# Substitutions in a minibinder against a HicB family antitoxin

The starting design is a helical, 94-residue minibinder modelled against a type II toxin-antitoxin system HicB family antitoxin from Bacillota.

Target sequence: MKKVYPVIIYKKEANEEYHVVYVPDLDKTTQGEDIVECIEMARDLIGITLVGLEEDNKAIPEPFTNNNLYAFNDEGFEVEFKTIVDIDVELYKKRLQNRSVKKTLTIPYYLNEAAEKEGINFSQLLQEALKDKLQLQ

Starting design: SRLLQEYRQLFHMMLQIDPDNPDAVLEKIDELLEEFAPDNELVKEALEEAKENVEELKEFLEETGDSYSPRFRRRVSEAAGKFFRRIIEVMANQ

A model of the two together, with the target as the first chain:
């Protein structure tokens, strides 16, 4: 299940280390030191919230339903950036639960021989490659 | 402006709540209630709600033995989000 939610990133004040990050439709906040971290923290917040709602058999909020809060921009809370953040809820849940899934694969003989000689863990390497491709931590 | 700076500080303190010293956040809320609540009922309501939510976080820590778990992180984000919404409502009704 793939979901998207708007995310508001507010400007830092002069002496602050973190941006305020708000997800209006979930009524949840987080923070980040820079824009990249803000987006990553927002995605994680959305993921843990949706997984929790699913576990509790509760409805998942629709995006773009709190327009007044989405538009909030004022002195002392000036918007730095607005974005839309996506998440694959099932992949996020699997990452949290550490579930293993068996996959049967075929690779060229020479790669298999070289990898075994080097002591490569195929499962771990595949997981790392998939996490990188899917932008998962 | 001064009120918003204090709200931002409290907001960050809530998100970075120390599981070994949640009372630091409650003490900050009491300071802000004393300074700002007499002059503004909406501010009073926002800070009292924040206090109730942080007290619930403290009870959760006492029951579960603490450590940042996914459940605790979710509750922290919820408490901070409710407080942020109250700040927005206060500012929007100026």
């Amino acid at each position: 299940m793939k979901k998207v939610y708007p995310v508001i990133i507010y400007k830092k004040e002069a002496n602050e280390e973190y941006h305020v990050v708000y997800v209006p439709d979930l009524d949840k906040t987080t923070q980040g030191e820079d824009i990249v971290e803000c987006i990553e923290m927002a995605r994680d917040l959305i993921g843990i919230t949706l997984v929790g709602l699913e576990e509790d058999n509760k409805a998942i909020p629709e995006p773009f339903t709190n327009n007044n809060l989405y538009a909030f921009n004022d002195e002392g809370f000036e918007v730095e950036f607005k974005t839309i953040v996506d998440i694959d809820v099932e992949l996020y849940k699997k990452r949290l639960q550490n579930r293993s899934v068996k996959k049967t694969l075929t690779i060229p003989y020479y790669l298999n021989e070289a990898a075994e000689k080097e002591g490569i863990n195929f499962s771990q390497l595949l997981q790392e490659a998939l996490k990188d491709k899917l932008q998962l931590q | 402006s001064r009120l918003l700076q204090e709200y931002r500080q409290l907001f960050h303190m809530m998100l970075q709540i120390d599981p070994d010293n949640p009372d630091a956040v409650l003490e900050k809320i009491d300071e802000l209630l004393e300074e700002f609540a007499p002059d503004n009922e909406l501010v009073k309501e926002a800070l009292e709600e924040a206090k109730e939510n942080v007290e619930e976080l403290k009870e959760f820590l006492e029951e579960t033995g603490d450590s940042y778990s996914p459940r605790f992180r979710r509750r922290v984000s919820e408490a901070a989000g409710k407080f942020f919404r109250r700040i927005i409502e206060v500012m929007a009704n100026q």

All structures and outcomes here come from computed predictions, not measurements.

The binder rests on the target through helices 1 and 4. On helix 1, R8 hydrogen-bonds to target loops, while F11 and L15 lie against target strands. On helix 4, G81 meets target T29, F84 nestles among largely aromatic side chains, and R73 and R85 pair with target D44 and D27, respectively.

Each variant is built on and compared with the incumbent, the best design so far.

## E78R

Q: Is predicted binding impaired by E78R?

A: Yes, it is impaired, and the starting design stays. On helix 4, E78 only grazes target D27 and K28. The variant has no reliable pose, but placing arginine near that lysine plausibly turns weak attraction into repulsion.

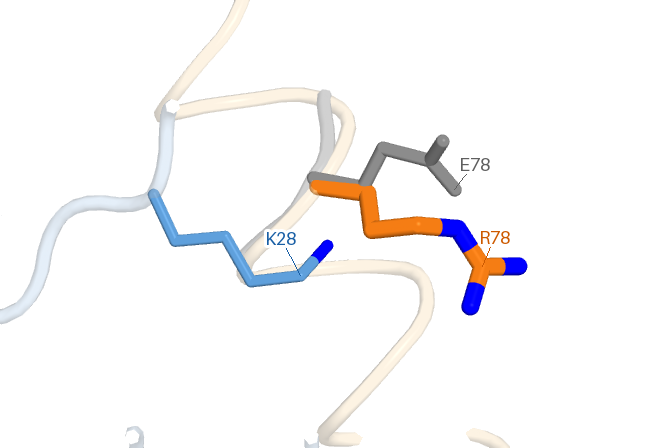
E78R is overlaid on the incumbent's pose, with the old side chain gray, the new one orange and target K28 blue. Dashes in these pictures mark polar contacts in a single prediction; a bond that most other predictions lack is treated as absent in the text.

## E78R/F84S/I87T

Q: Would E78R/F84S/I87T be a step backward for this binder?

A: Yes, predicted binding worsens greatly, and the variant is dropped. Binder F84 contacts target Y10, V20, Y22, T29 and F77, and binder I87 also leans on that phenylalanine. Small polar replacements probably leave this patch unfilled, although no dependable pose emerges and their effects cannot be separated.

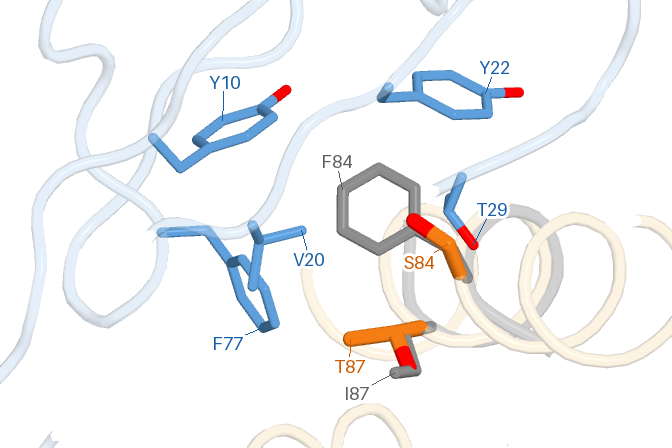
F84S and I87T are overlaid on the incumbent's pose near target Y10, Y22 and F77.

## G81L

Q: Does G81L render the binder less effective in the predictions?

A: Yes, far less effective, so glycine stays. The backbone of binder G81 hydrogen-bonds to target T29. The variant cannot be placed with confidence, which suggests that helix 4 approaches too closely here to admit leucine.

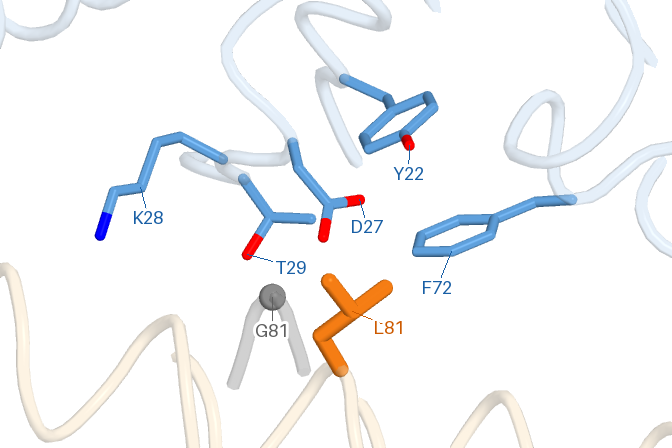
G81L is shown with target Y22, D27, K28, T29 and F72.

## G81Y

Q: Is the G81Y variant predicted to be the better binder here?

A: No, it is predicted far worse and is set aside. Tyrosine offers a ring and a hydroxyl, yet also yields no convincing pose. Bulk beside target T29 is the likely problem with both replacements.

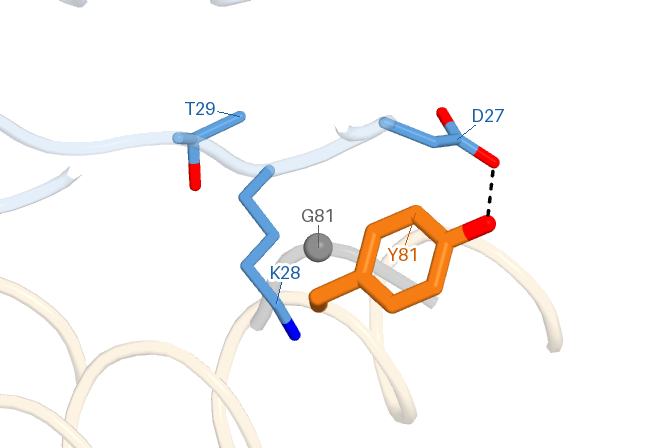
G81Y is shown with target D27, K28 and T29.

## H12N/G81L/I87E

Q: Is predicted binding impaired by H12N/G81L/I87E?

A: Yes, severely, and the incumbent stands. Binder H12 touches target Y18 and hydrogen-bonds to target Q31, while binder I87 covers target F77, an unpromising partner for glutamate. The new contacts are uncertain. Since G81L alone causes a large decline, little can be inferred about its companions.

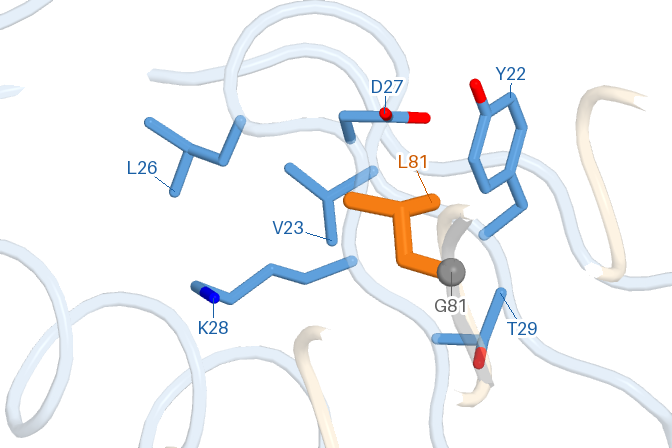
G81L is overlaid on the incumbent's pose near target Y22, D27, K28 and T29.

## R8K/F11L/I88F

Q: Would R8K/F11L/I88F be a step backward?

A: No, it is a predicted step forward and becomes the incumbent. Binder K8 keeps the hydrogen bond to the target's G76 backbone, loses the one to target K11, and forms its salt bridge with target E13 instead of E16. The smaller binder L11 holds target V20 but releases T29. Binder F88 retains target F72 and trades L69 for F77.

Elsewhere, binder L15 reaches target T29, while binder G81 loses its hydrogen bond there. Added aromatic packing or an easier fit of helix 1 might explain the gain, but no single substitution can be credited.

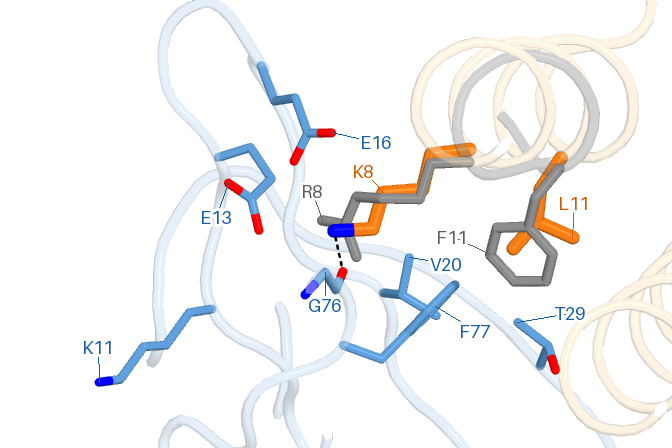
R8K and F11L are shown with target E13, E16, V20, T29 and G76.

## K8Y

Q: Is K8Y expected to render the binder less effective?

A: Yes, less effective, so lysine stays. Binder Y8 still lies against target E13 and F77 and adds V20, but the salt bridge and the hydrogen bond to target G76 disappear. Extra packing apparently cannot replace those polar interactions.

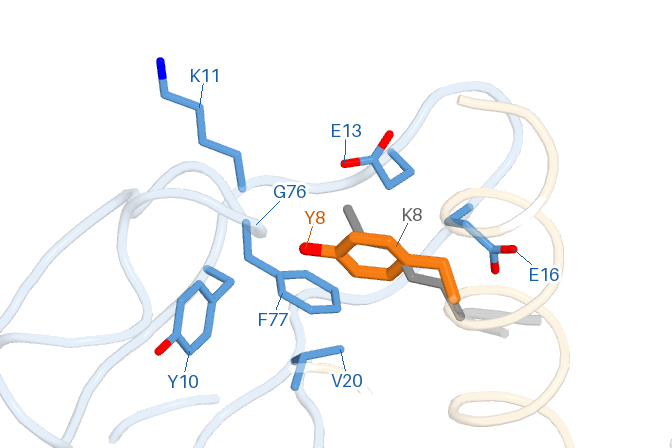
K8Y is shown with target E13, V20, G76 and F77.

## E78R on the R8K/F11L/I88F background

Q: Is the E78R variant predicted to be the better binder in this setting?

A: No, it is predicted worse, and glutamate remains. Both side chains merely brush target K28, so direct contacts do not explain the difference. Charge repulsion, which acts across a gap, would fit both E78R results.

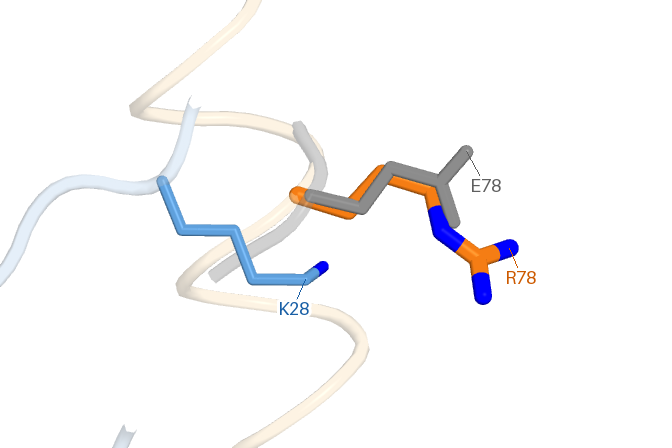
E78R is shown beside target K28.

## L4R

Q: Is predicted binding impaired by L4R?

A: No, it is roughly preserved, and the incumbent keeps its place. Near the start of helix 1, L4 rests on target G76 and F77. Arginine contacts target E75 and G76 and forms a salt bridge with E13. The new charge pairing may offset the lost hydrophobic contact.

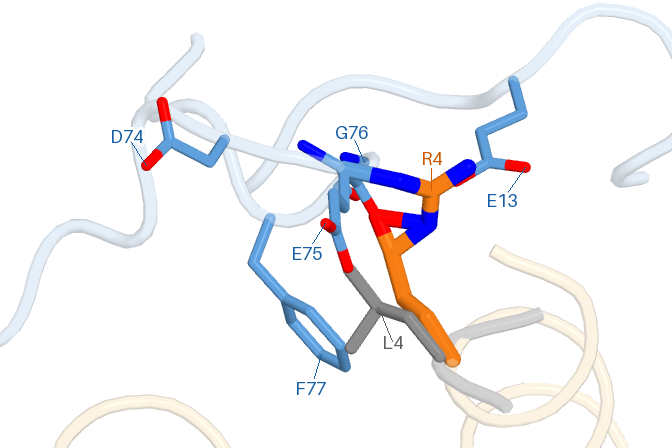
L4R is shown with target E13, E75, G76 and F77.

## K8Q/L11Y/R73W

Q: Would K8Q/L11Y/R73W set this binder back?

A: Yes, predicted binding falls sharply, and the variant is discarded. It removes the charges that pair binder K8 with target E13 and binder R73 with target D44, and it puts a larger side chain against target V20. Lost attraction or crowding could be responsible, but without a trustworthy pose the cause stays unresolved.

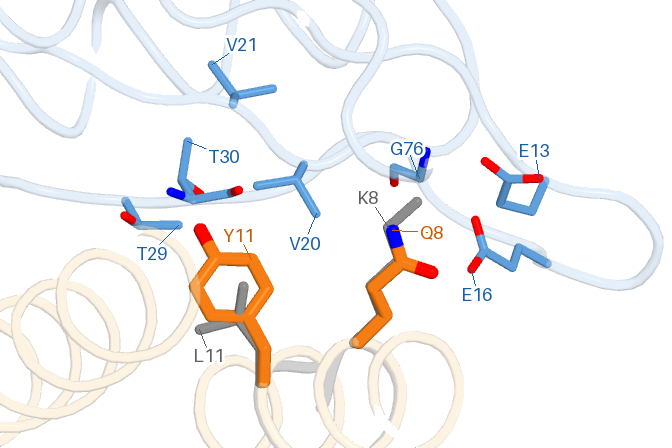
K8Q and L11Y are overlaid on the incumbent's pose near target E13, V20 and G76.

## R74D

Q: Does R74D render the binder less effective in the predictions?

A: No, more effective, and the variant becomes the incumbent. On helix 4, R74 lies against target I48 and G52 without a salt bridge. Aspartate keeps the contact with target I48 and pairs with K28. Together with E78R, this suggests that the target's lysine favors acidic neighbors. Binder R71 also gains a salt bridge to target D56, which may contribute.

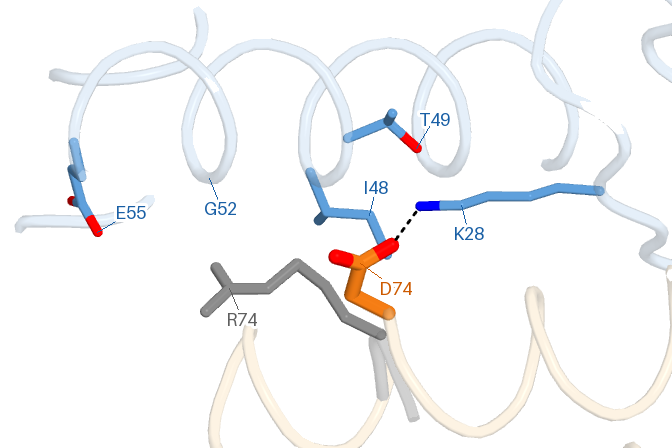
R74D is shown with target K28, I48 and G52.

## R73L

Q: Is the R73L variant predicted to be the better binder?

A: No, it is predicted comparable and is not carried forward. On helix 4, R73 pairs with target D44 and touches I48, whereas leucine only skims target R99. This salt bridge seems to add little overall, perhaps because the nearby target arginine opposes a positive charge.

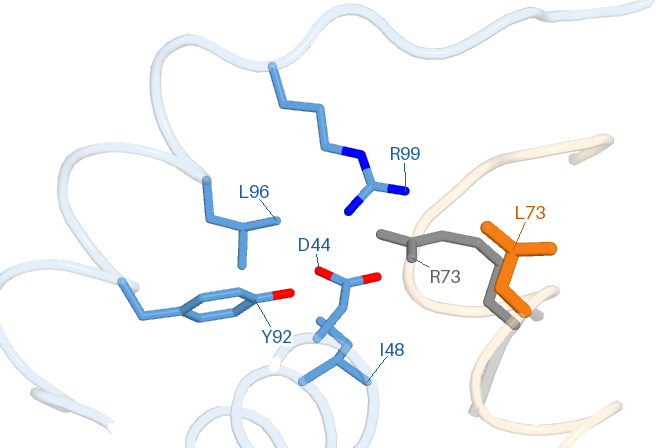
R73L is shown with target D44, I48 and R99.

## K8R

Q: Is predicted binding impaired by K8R?

A: Not at all; it is enhanced, and the variant becomes the incumbent. Lysine at this stage pairs with target E16 and hydrogen-bonds to the target's G76 backbone. Arginine keeps both interactions, adds a hydrogen bond to the target's K11 backbone and touches E13. Its broad guanidinium group probably bridges the two loops better than lysine's single amine. Since this restores the starting residue, R8K/F11L/I88F may have advanced despite R8K.

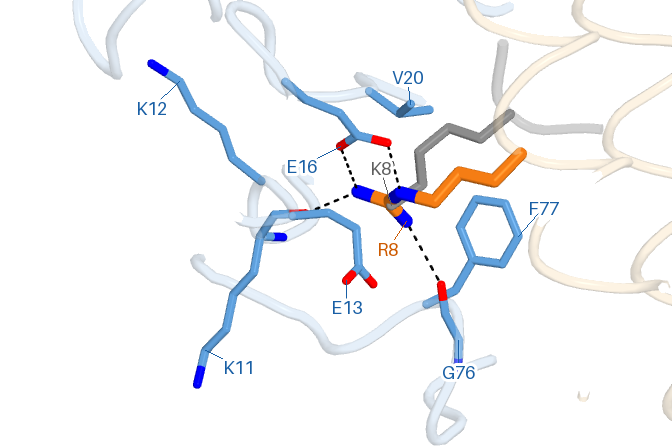
K8R is shown with target K11, E13, E16, G76 and F77.

## L4F/F84I/R85L

Q: Would L4F/F84I/R85L be a step backward?

A: Yes, a large one in predicted binding, so the incumbent holds. Binder L4 contacts target G76 and F77, binder F84 sits among target Y10, Y22, F72 and F77, and binder R85 pairs with target D27. The variant gives up that central ring and the charge, and has no credible pose. Both variants lacking F84 fare very poorly, though neither isolates its role.

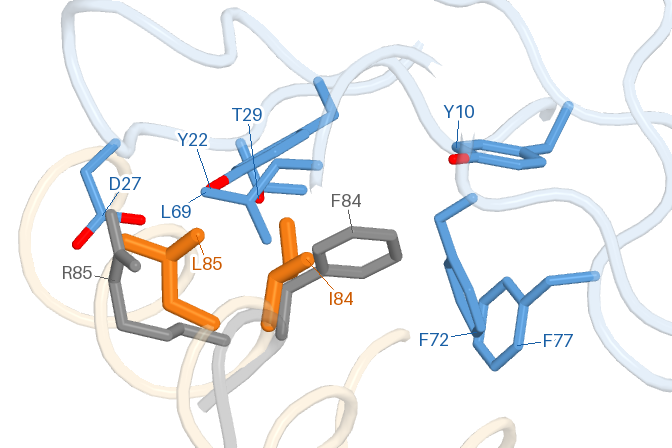
F84I and R85L are overlaid on the incumbent's pose near target Y10, Y22, D27, F72 and F77.

## R8I

Q: Is R8I expected to render the binder less effective?

A: Yes, much less effective, and arginine stays. Short, branched and nonpolar, isoleucine can supply neither the salt bridge to target E16 nor the hydrogen bonds to target K11 and G76. It scarcely reaches target V20. The pose shifts, and binder H12 and Q16 lose hydrogen bonds too, suggesting that R8 anchors helix 1.

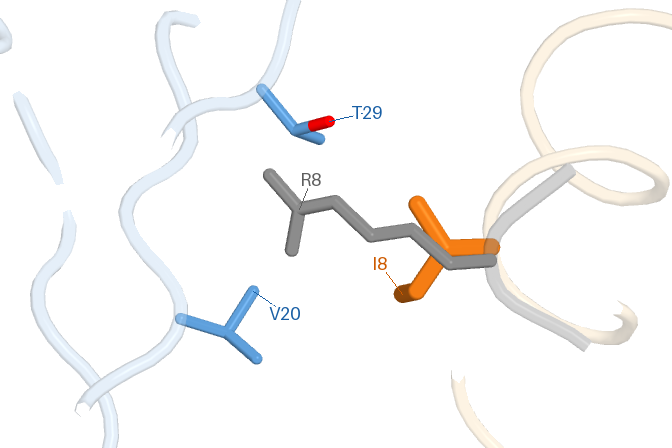
R8I is shown near target V20 and T29, with the incumbent laid onto the variant's pose.

## D66L/R85K/F88I

Q: Is the D66L/R85K/F88I variant predicted to be the better binder?

A: No, it is predicted about equal, and the incumbent remains. In a binder loop, D66L removes a salt bridge to target K103. Binder K85 preserves the pairing with target D27, while F88I exchanges target N68, L69 and F72 for F77. These positions appear tolerant, although gains and losses could be cancelling.

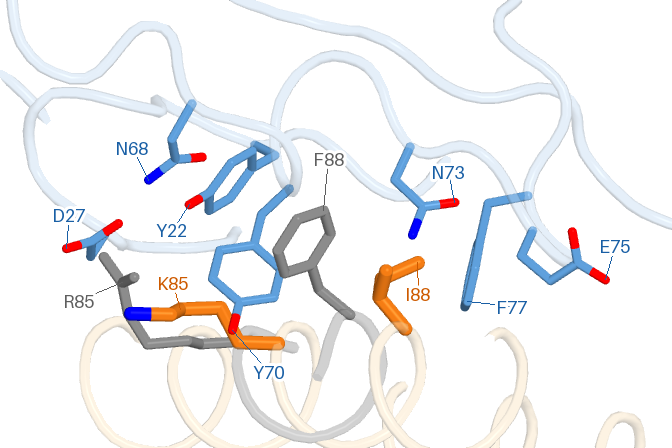
R85K and F88I are shown with target D27, N68 and F77.

## L15Y

Q: Is predicted binding impaired by L15Y?

A: Yes, it is impaired, so leucine stays. Both side chains lie along target T29, T30 and Q31, and tyrosine adds hydrogen bonds to T29 and the T30 backbone. However, binder Q16 loses target Y18 and Q31, and binder A80 loses target T29. Accommodating the ring may cost more than its hydrogen bonds return.

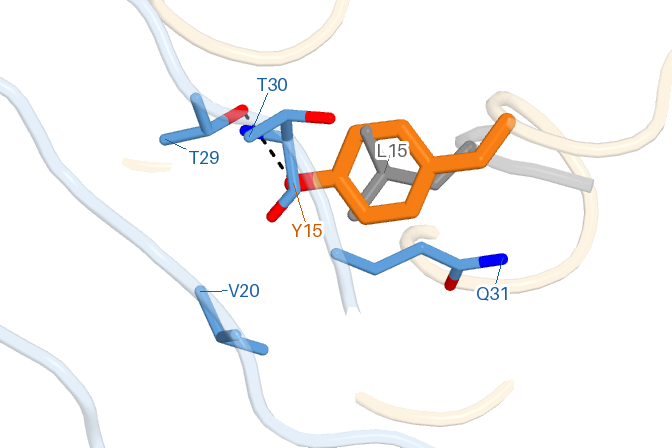
L15Y is shown with target V20, T29, T30 and Q31.

## The resulting design and the target's preferences

The best design overall carries F11L/R74D/I88F. It has a confidently modelled interface and is predicted to bind far better than the start.

Final design: SRLLQEYRQLLHMMLQIDPDNPDAVLEKIDELLEEFAPDNELVKEALEEAKENVEELKEFLEETGDSYSPRFRDRVSEAAGKFFRRIFEVMANQ

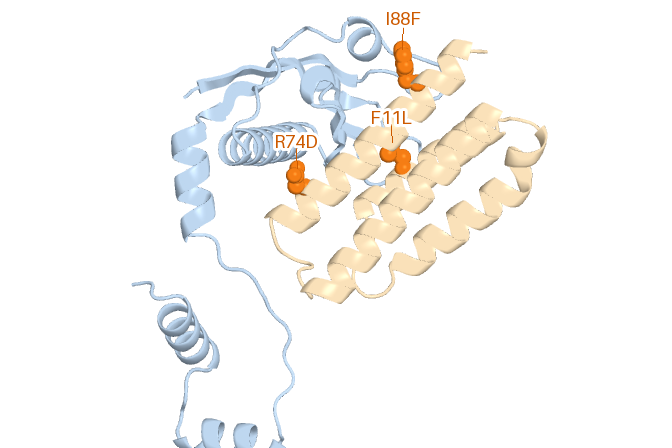
The whole complex shows the target in pale blue, the binder in pale orange and the F11L/R74D/I88F side chains as orange spheres.

On binder helix 1, the predictions favor arginine at position 8, linking the target's K11 and G76 backbones beside acidic E16. Leucine suits binder position 15 better than tyrosine. Leucine is also compatible with position 11, although its benefit is never isolated.

On helix 4, they favor glycine at 81 and acidic side chains at 74 and 78, near target K28. Less direct evidence supports phenylalanine at 84 in the target's aromatic patch, hydrophobic residues at 87 and 88, and a positive charge at 85 facing target D27. Binder positions 4, 66 and 73 appear more forgiving.

The predictions argue against bulk at binder position 81, positive charge near target K28, and any substitution that trades the polar network of binder R8 for packing alone.